# A greasy groove with charged rims: designing a nanobody against ParE

## The chemical problem

The target was ParE, a plasmid stabilization system protein from Micrococcales. ParE proteins are the toxin halves of bacterial toxin-antitoxin pairs. The binder was a nanobody, a single antibody domain that reaches its target mainly through three loops, CDR1, CDR2 and CDR3.

This site asked for two kinds of chemistry at once. The target's helices offered greasy side chains, Val12, Leu15, Ile19, Val37 and Ile41, but set acidic Asp16 and Asp42 and basic Arg34 among them. Beside the helices ran a strand carrying Arg4, Gly6 and Phe7, with Lys85, Ile86 and Val87 nearby. A binder had to cover the oily parts without stranding the charges.

Nobody has tested any of this in the laboratory: the structures and the outcomes alike are computed predictions. Residues are numbered sequentially along each chain, not by an antibody scheme.

Target sequence: MTLRVGFHPDAVRELDDAIQWYDQGGQLRGARFRTDVNRVIDRLLEWPESAETIPDAPAGRVFRHAKVPHSHYRLVYYLTDEAVKIVAIAHERRMPLYWSGRD

Starting nanobody, the first reference: QVQLQESGGGLVQAGGSLRLSCAASRSIFWLMVVNWYRQPPGMQRELVATIKFIVDFNYADSVKGRFTISRDRARNTVYLQMNSLKPEDTGVYYCNAQLELFGKDEEEDYWGQGTQVTVSS

Predicted complex (target, then binder):
């Protein structure tokens, strides 16, 4: 009934890097970013198909992205019957689909 | 690498309360599934409580209604509030943190050193 949350190792690294970046702007900035990421994930666990689909993504999966408020990042994910699979914490200036080789 | 440090254990009379803390060395801790285990004297380690991500809590039947697991993301800390303690709650309490990864065959799995809880009659 409840979906699990799984992460690609590269997404974990990206998330850690993003938090460190925001912490340089003040400790409250990193804490706020973590809170906003949590809220996005909570929403996806409740409404897994609520985020926009990503066109031109690799065949065989429907990739979606959800904006993290007050930030330059989006969560990129796909769904299985059992889980929300987070493939990237993508900065909006990164090359489109740079994460497409992650499975 | 994530290092976990438990604290808050001690000696308490039956009916009393303790709050255990599990502090982590890395900010990634807030994404991890965190478990509290306990090992009673001369017995196997047993699962007490789990907090998955944000809203998914689970408790062993023996502690339901008495123990509450919670997370303070700003402090990279998970708590176990233990109320109405009984002598059978005596044991070494361990914090365990796991991160579910895909695209690899391994999970990351970390343990603290444990903190002693002793409940006297």
């Amino acid at each position: 009934m409840t979906l699990r949350v799984g992460f690609h190792p590269d997404a974990v690294r990206e998330l850690d890097d993003a938090i460190q970046w925001y912490d340089q702007g003040g400790q409250l900035r990193g804490a706020r970013f973590r809170t906003d990421v949590n809220r996005v994930i909570d929403r996806l666990l409740e409404w897994p198909e609520s985020a926009e689909t990503i066109p031109d993504a690799p065949a065989g999966r429907v990739f979606r992205h959800a904006k993290v408020p007050h930030s330059h990042y989006r969560l990129v994910y796909y769904l299985t019957d059992e889980a929300v699979k987070i493939v990237a914490i993508a900065h909006e200036r990164r090359m489109p689909l740079y994460w497409s080789g992650r499975d | 690498q994530v290092q976990l440090q438990e604290s808050g254990g001690g000696l308490v009379q039956a009916g009393g309360s303790l709050r255990l803390s599990c502090a982590a060395s890395r900010s990634i801790f807030w994404l991890m599934v965190v478990n509290w285990y306990r090992q009673p004297p001369g017995m196997q380690r047993e699962l007490v409580a789990t907090i998955k991500f944000i809203v998914d809590f689970n408790y062993a039947d023996s502690v339901k209604g008495r123990f509450t697991i919670s997370r303070d993301r700003a402090r990279n800390t998970v708590y176990l509030q233990m109320n109405s303690l009984k002598p059978e709650d005596t044991g070494v309490y361990y914090c365990n943190a796991q991160l579910e990864l895909f695209g690899k065959d391994e999970e990351e799995d970390y343990w603290g050193q444990g903190t002693q809880v002793t409940v006297s009659s």

Each variant below was compared with the reference of the moment, and replaced it only if it ranked higher.

## The CDR2 edge

The first variant carried one mutation, phenylalanine 53 to arginine. In the reference, the binder's Phe53 packed on the target's Ile41, close to Asp42. The variant ranked higher and became the new reference. Arg53 still lay against Ile41, also packed on Asn38, and formed a salt bridge with Asp42. The likely gain was a positive charge answering the target's negative one.

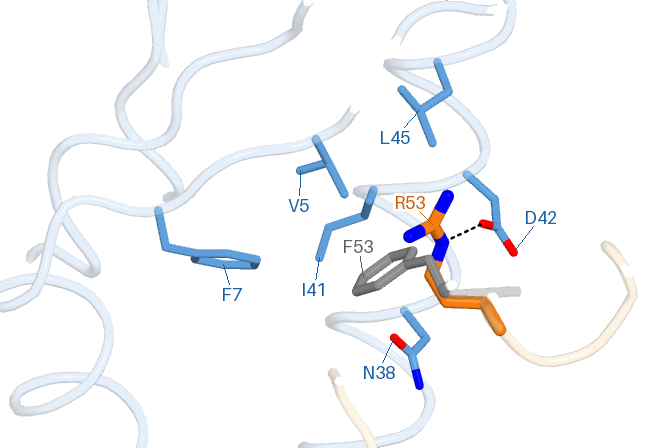
Phenylalanine 53 to arginine, with the old side chain in gray, the new one in orange and target residues in blue, including Asn38, Ile41 and Asp42. Throughout, dashed lines are the polar contacts of just the one model drawn; the text goes by what most predictions agree on, which may be fewer bonds.

## The CDR3 tip and its partners

The next variant combined serine 27 to asparagine, arginine 53 back to phenylalanine, and phenylalanine 102 to lysine. Ser27 had hydrogen-bonded to the target's Asp16, and Arg53 had held Asp42. Phe102, at the tip of CDR3, had packed across the target's Gly6, Phe7, His8, Tyr78, Lys85, Ile86, Val87 and Asp103, while its backbone paired with that of Phe7. This variant ranked lower, and the reference stood. The model gave no reliable new pose, so the new contacts are unknown. Lysine would have brought a positive charge near the target's Lys85, a plausible handicap, but the three mutations were not separated.

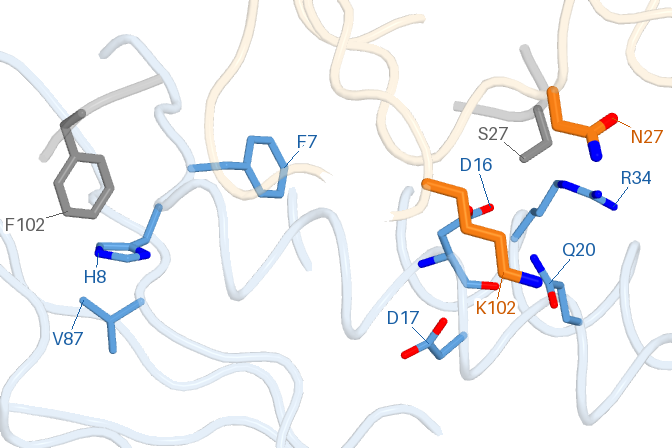
Phenylalanine 102 to lysine and serine 27 to asparagine, laid onto the earlier design's pose, near target residues Phe7, His8, Asp16 and Val87.

Four mutations came next: serine 27 to threonine, leucine 31 to proline, phenylalanine 102 to leucine, and aspartate 105 to histidine. The binder's Leu31 had packed on the target's Phe7 and Leu15; Ser27 and Phe102 had the roles just described, and Asp105 had no steady contact. Together the changes were predicted to be severely damaging, and none was kept. Again no trustworthy pose emerged. Two greasy contact residues had changed at once, so the blame cannot be assigned.

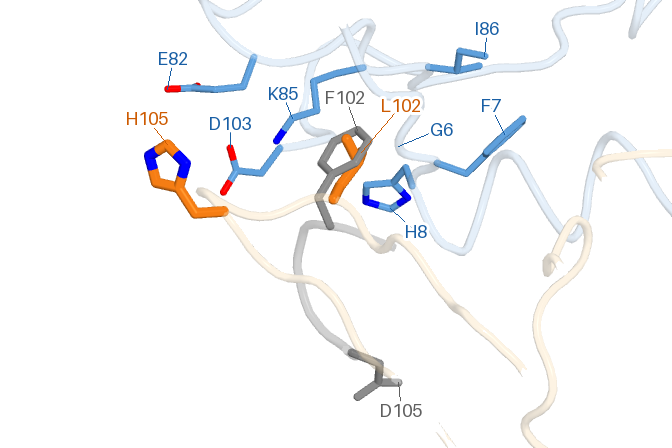
Phenylalanine 102 to leucine and aspartate 105 to histidine, near target residues Phe7, His8, Lys85 and Asp103.

Another group of four followed: leucine 31 to tyrosine, arginine 53 to lysine, leucine 101 to isoleucine, and phenylalanine 102 to leucine. The binder's Leu101 had packed on the target's Phe7, beside the contacts already listed for the other three. Predicted binding was far weaker, so the reference was retained. Without a dependable pose, the contacts could not explain the result. Lysine at least kept the positive charge at 53, but its own effect stayed hidden.

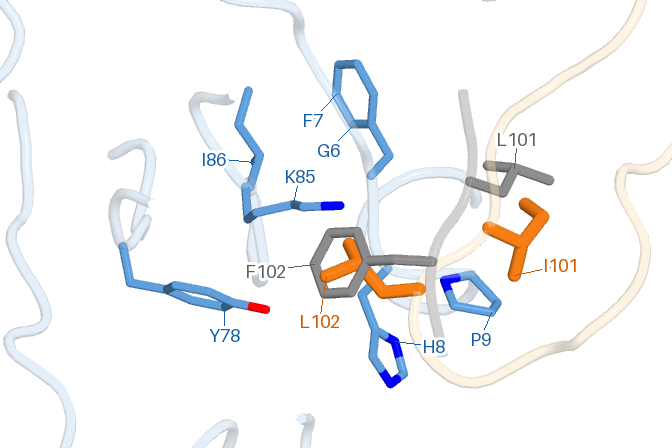
Phenylalanine 102 to leucine and leucine 101 to isoleucine, near target residues Phe7, Pro9, Tyr78 and Ile86.

One variant then tested the CDR3 tip alone, with phenylalanine 102 to histidine. The broad packing of Phe102 and its backbone pairing with the target's Phe7 were the starting point. The variant ranked lower and was dropped. Its pose was unreliable too, but the cause was at least isolated to this residue. Histidine is also a ring, yet smaller and more polar, and so probably a poorer match for the oily surroundings.

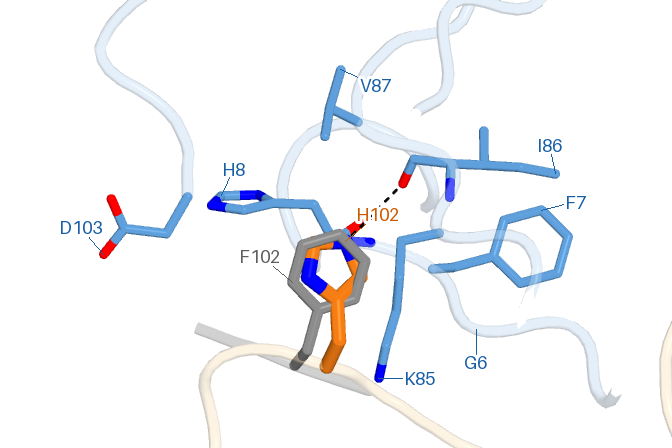
Phenylalanine 102 to histidine, near target residues Phe7, Lys85, Ile86 and Val87.

## CDR1 over the helices

Attention moved to CDR1 with a pair, isoleucine 28 to threonine and tryptophan 30 to phenylalanine. Ile28 had packed on the target's Val12. Trp30 had covered Leu15, Ile19, Arg34, Val37 and Asn38. The modelled interface improved, and both mutations entered the reference. Thr28 now packed on the target's Leu15 and Asp16, while Phe30 kept all of the tryptophan's partners except Leu15. Nearby, the binder's Ser27 reached Ile19, and Arg53 exchanged its packing on Asn38 for a hydrogen bond. Phenylalanine apparently kept enough greasy surface for this patch, though the pair was never split.

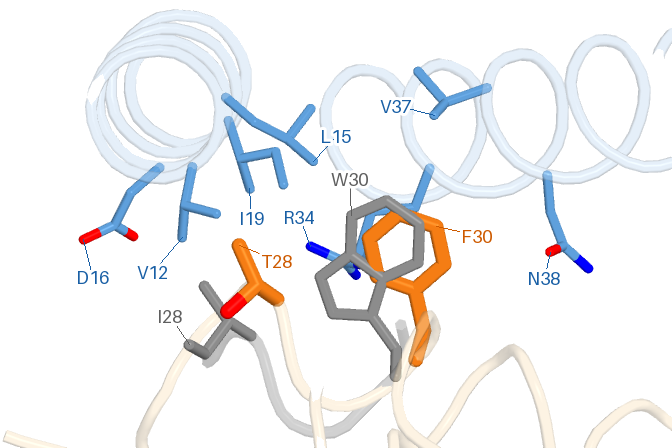
Tryptophan 30 to phenylalanine and isoleucine 28 to threonine, near target residues Leu15, Asp16, Ile19 and Val37.

## CDR3 along the strand

In the next variant the only mutation was leucine 99 to tyrosine. The binder's Leu99 had packed on the target's Phe7 and Val12. The change was predicted to be tolerated, ranking about level, and the reference stayed as it was. Tyr99 kept Val12 but lost Phe7, and the binder's Glu100 lost its packing on Arg4 and Gly6. In exchange, the binder's Arg75 hydrogen-bonded to Asn38 and Phe102 packed on Asp103. Gains and losses may simply have offset each other.

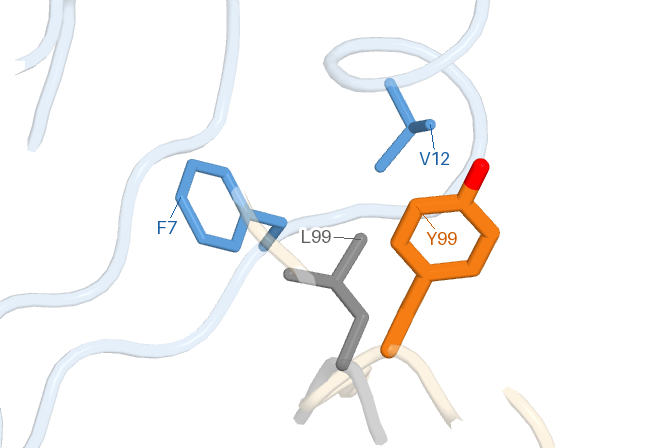
Leucine 99 to tyrosine, near target residues Phe7 and Val12.

Position 102 returned, this time with phenylalanine 102 to isoleucine. The ring had packed on the target's Gly6, Phe7, His8, Tyr78, Lys85, Ile86 and Val87. Ranking barely moved, and phenylalanine was kept. Ile102 held on to Gly6, Phe7, His8 and Lys85 and preserved the backbone pairing with Phe7, although the binder's Leu101 lost its packing there. The tip seemed to need greasy bulk more than an aromatic ring.

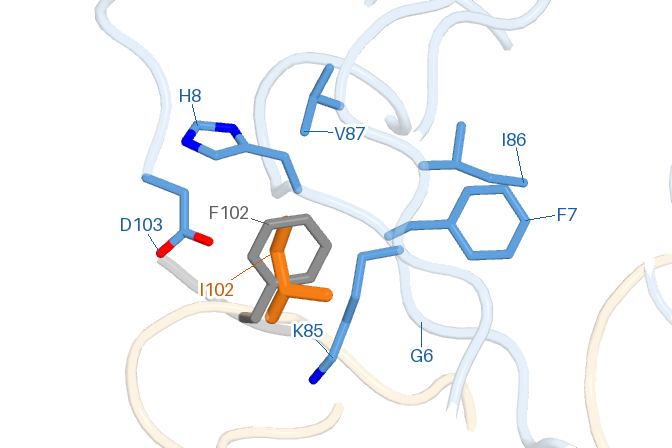
Phenylalanine 102 to isoleucine, near target residues Phe7, His8, Lys85 and Ile86.

Farther along CDR3 came lysine 104 to serine. The binder's Lys104 had packed on the target's His8 and formed a salt bridge with Asp10. Here the variant ranked higher, and Ser104 joined the reference. Serine packed on the target's Pro9, and the binder's Phe102 gained contact with Asp103. These contacts do not explain why giving up a salt bridge was predicted to be advantageous.

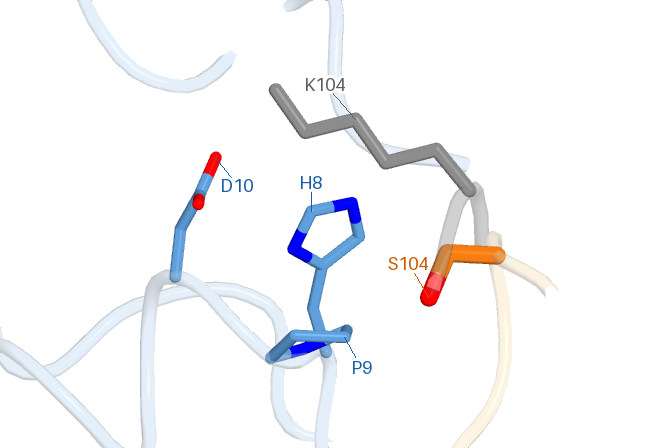
Lysine 104 to serine, near target residues His8, Pro9 and Asp10.

A triple variant then joined arginine 26 to proline, glutamate 100 to tyrosine, and glycine 103 to arginine. The binder's Arg26 had a salt bridge with the target's Asp16. Glu100 had one with Arg4, packed on Arg4 and Gly6, and paired through its backbone with Phe7; Gly103 only grazed His8. The modelled interface deteriorated, and the mutations were discarded. Pro26 made no steady contact. Tyr100 kept its packing and backbone pairing but not the salt bridge, and although Arg103 packed on His8 and Pro9, the binder's Glu106 lost Pro9. Losing two charge pairs probably hurt, but the variant could not say which mutation mattered most.

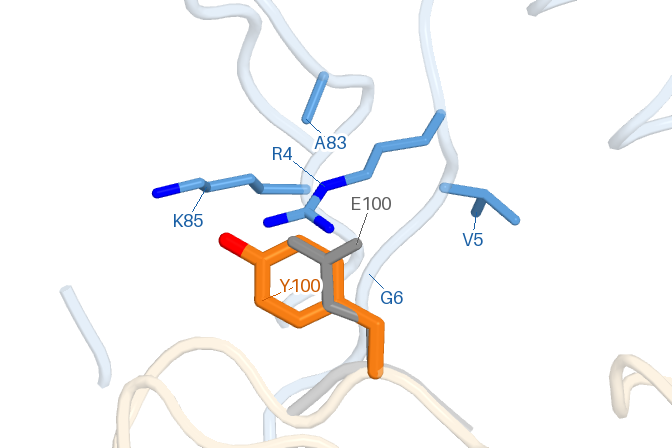
Glutamate 100 to tyrosine, near target residues Arg4, Val5, Gly6 and Lys85.

## Where CDR1 and CDR3 share the target

Four mutations then arrived together: methionine 32 to tyrosine, valine 33 to aspartate, glutamate 100 to aspartate, and glutamate 108 to glycine. Met32 and Val33 had no steady target contacts, Glu108 touched the target's Val12 only lightly, and Glu100 held Arg4. This group ranked higher and was carried forward whole. Asp100 kept the salt bridge with Arg4, the packing on Gly6 and the backbone pairing with Phe7. Tyr32 brushed Val12, while Asp33 and Gly108 made no steady contacts. Elsewhere, the binder's Ser27 added a backbone hydrogen bond to Asp16, Arg53 packed on Asn38, and Leu101 packed on Pro9; Leu99 lost Val12 and Glu106 lost Pro9. Asp100 preserved the needed negative charge, but the source of the gain was unresolved.

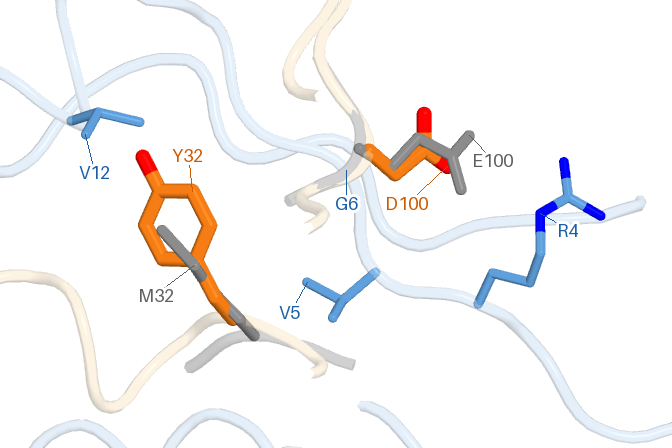
Glutamate 100 to aspartate and methionine 32 to tyrosine, near target residues Arg4, Gly6 and Val12.

Arginine 26 to serine was next paired with leucine 101 to tyrosine. Arg26 had its salt bridge with the target's Asp16, and Leu101 packed on Phe7 and Pro9. Predicted binding was essentially unchanged, so neither mutation was adopted. Ser26 only grazed Asp16, whereas Tyr101 kept both partners and added Val12. The binder's Gly103 also gained a backbone hydrogen bond to His8, and Glu106 packed on Pro9 and formed a salt bridge with Arg13. Those additions may have paid for the weakened contact at 26.

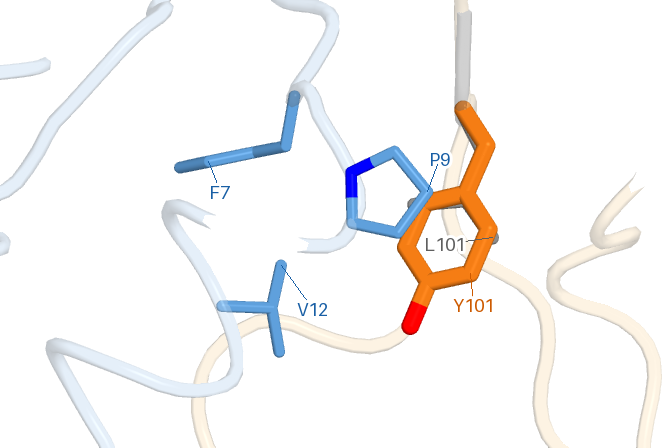
Leucine 101 to tyrosine, near target residues Phe7, Pro9 and Val12.

The following variant had serine 27 to histidine, valine 55 to glycine, and glutamate 107 to aspartate. Ser27 had made both backbone and side-chain hydrogen bonds to the target's Asp16 and packed on Ile19; the other two residues had no steady contacts. The trio was predicted to be advantageous and entered the reference. His27 kept the backbone hydrogen bond and packed on Asp16, Ile19 and Gln20. Gly55 and Asp107 still touched nothing steadily, and the binder's Arg53 lost its packing on Asn38. Histidine's larger surface may have helped, but the three were not tested apart.

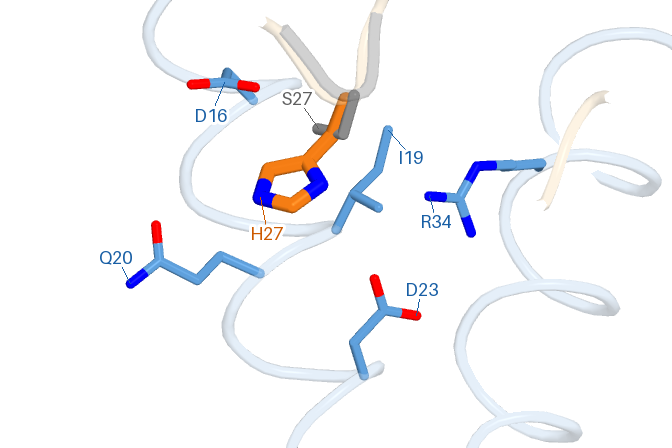
Serine 27 to histidine, near target residues Asp16, Ile19 and Gln20.

Two small changes in CDR3 followed, glycine 103 to serine and serine 104 to threonine. Gly103 had lightly touched the target's His8 and Asp103, and Ser104 had packed on Pro9. The variant drew level with the reference without displacing it. Ser103 made the same light touches plus one to Pro9, and Thr104 still packed on Pro9. Such similar side chains, with such similar contacts, plausibly made little difference.

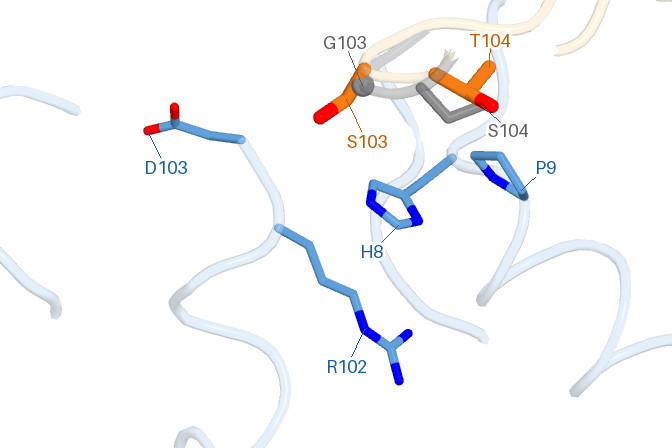
Glycine 103 to serine and serine 104 to threonine, near target residues His8, Pro9 and Asp103.

Another group held histidine 27 back to serine, aspartate 56 to serine, leucine 101 to glutamate, and aspartate 107 back to glutamate. His27 had its contacts with the target's Asp16, Ile19 and Gln20, and Leu101 packed on Phe7; positions 56 and 107 had no steady partners. This variant ranked lower and was set aside. Ser27 regained its side-chain hydrogen bond to Asp16 but lost Gln20, while Glu101 only skimmed Phe7 and Val12. A charged side chain was probably a poor replacement for leucine beside Phe7, though its share of the loss was not isolated.

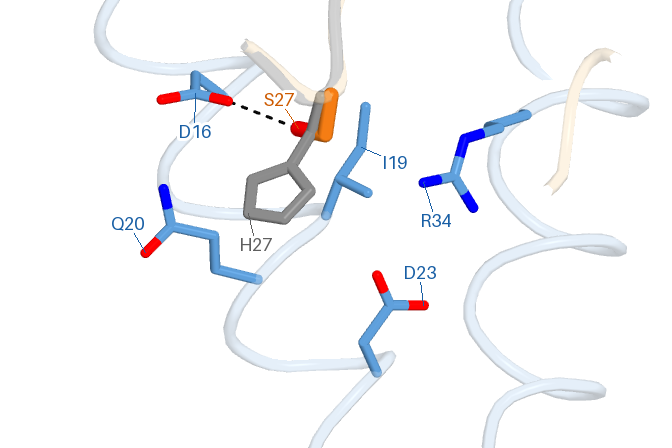
Histidine 27 to serine, near target residues Asp16, Ile19 and Gln20.

## Greasy contacts around Phe7

Leucine 31 to glycine was tried alone. The binder's Leu31 had packed on the target's Phe7 and Leu15. Predicted binding became far weaker, and leucine stayed. No credible pose was available for the variant, but glycine has no side chain to fill that greasy space, which is the simplest likely reason.

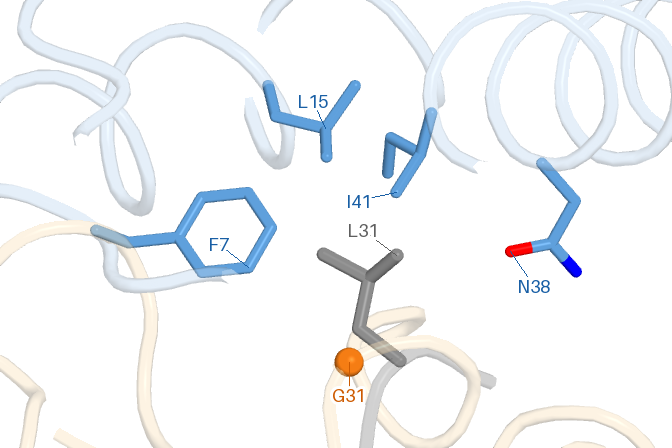
Leucine 31 to glycine, laid onto the earlier design's pose, near target residues Phe7, Leu15, Asn38 and Ile41.

Two prolines were then placed in CDR3, leucine 99 to proline and phenylalanine 102 to proline. Leu99 had packed on the target's Phe7 and Val12, and Phe102 had its wide packing and backbone pairing with Phe7. The pair was predicted to be severely damaging and was rejected. Pro99 had no steady contact, and Pro102 merely grazed Arg4. The binder's Asp100 lost Gly6 and its own backbone pairing with Phe7, and Leu101 lost Phe7 as well. New contacts, including a side-chain hydrogen bond from Asp100 to the backbone of the target's Val5 and a backbone hydrogen bond from the binder's Ala74 to Arg34, did not compensate. Proline lacks a backbone N-H and restricts the chain, which probably disturbed the pairing.

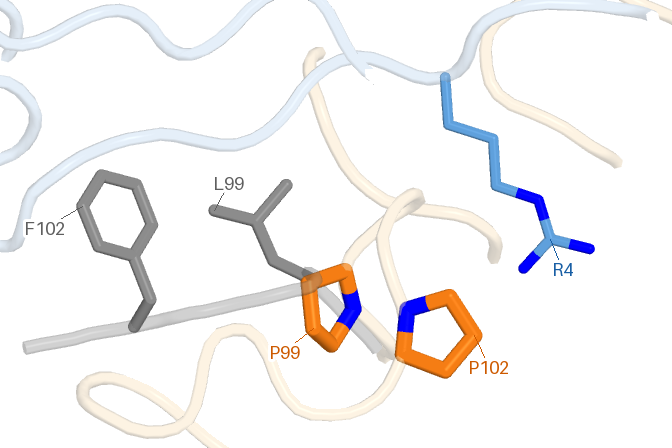
Phenylalanine 102 to proline and leucine 99 to proline, with the old binder laid onto the new pose, near target residue Arg4.

Phenylalanine 102 to serine put a small polar side chain at the CDR3 tip, where the ring had packed on seven target residues from Gly6 to Val87. The variant ranked lower, leaving the reference in place. Ser102 kept the backbone pairing with the target's Phe7 but packed only on Lys85. The pairing alone apparently could not replace the lost greasy contact.

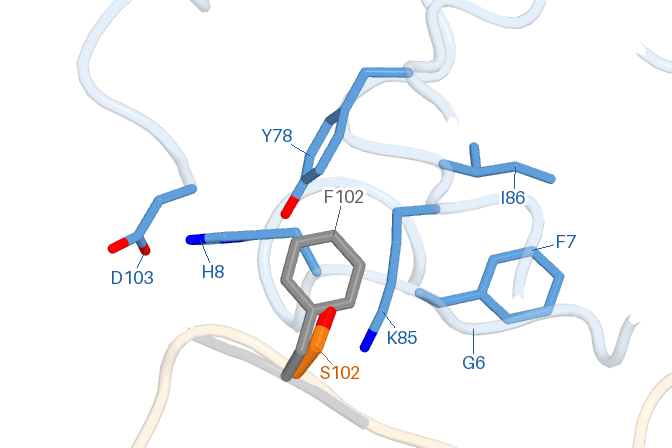
Phenylalanine 102 to serine, near target residues Phe7, His8, Tyr78, Lys85 and Ile86.

## The whole interface

The overall best was therefore the reference set by the variant with His27, Gly55 and Asp107. It ranked far higher than the starting design, and the model was confident in its interface.

Final nanobody: QVQLQESGGGLVQAGGSLRLSCAASRHTFFLYDVNWYRQPPGMQRELVATIKRIGDFNYADSVKGRFTISRDRARNTVYLQMNSLKPEDTGVYYCNAQLDLFGSDEDGDYWGQGTQVTVSS

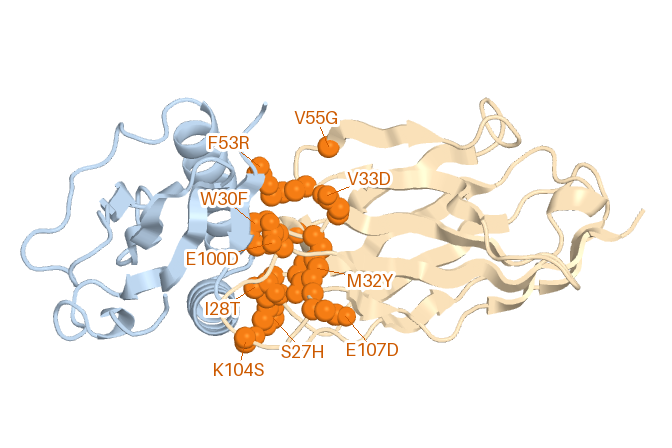
The whole final complex, with the target in pale blue, the binder in pale orange, and side chains that differ from the start as orange spheres.

## What this target wants from a binder

The predictions favored greasy side chains where the binder met the target's Phe7 and its neighbours. Leu31 was the clearest case: glycine alone was severely damaging, and proline and tyrosine appeared only in groups that fared equally badly. At 102, phenylalanine or isoleucine served, while histidine and serine each ranked lower alone. Lysine, leucine and proline also fell short there, but always in company. Leucine or tyrosine suited 99, and tyrosine at 101 was tolerated alongside Ser26.

Charges worked best opposite their partners. Arg53, facing the target's Asp42, helped as a single mutation. An acid at 100 matched Arg4, and Arg26 matched Asp16, though serine at 26 was tolerated when paired with Tyr101. Yet a salt bridge was no guarantee of value: Ser104 outranked a lysine that had one.

On the helices, Thr28 with Phe30 was favored as a pair. His27 belonged to a group that gained, and its return to serine to a group that lost, so the case for it is suggestive rather than proven.

The predictions advise against emptying position 31, making the tip at 102 small or polar, and putting prolines at 99 and 102 together. They also urge caution about a negative charge at 101, where glutamate was seen only in a losing group.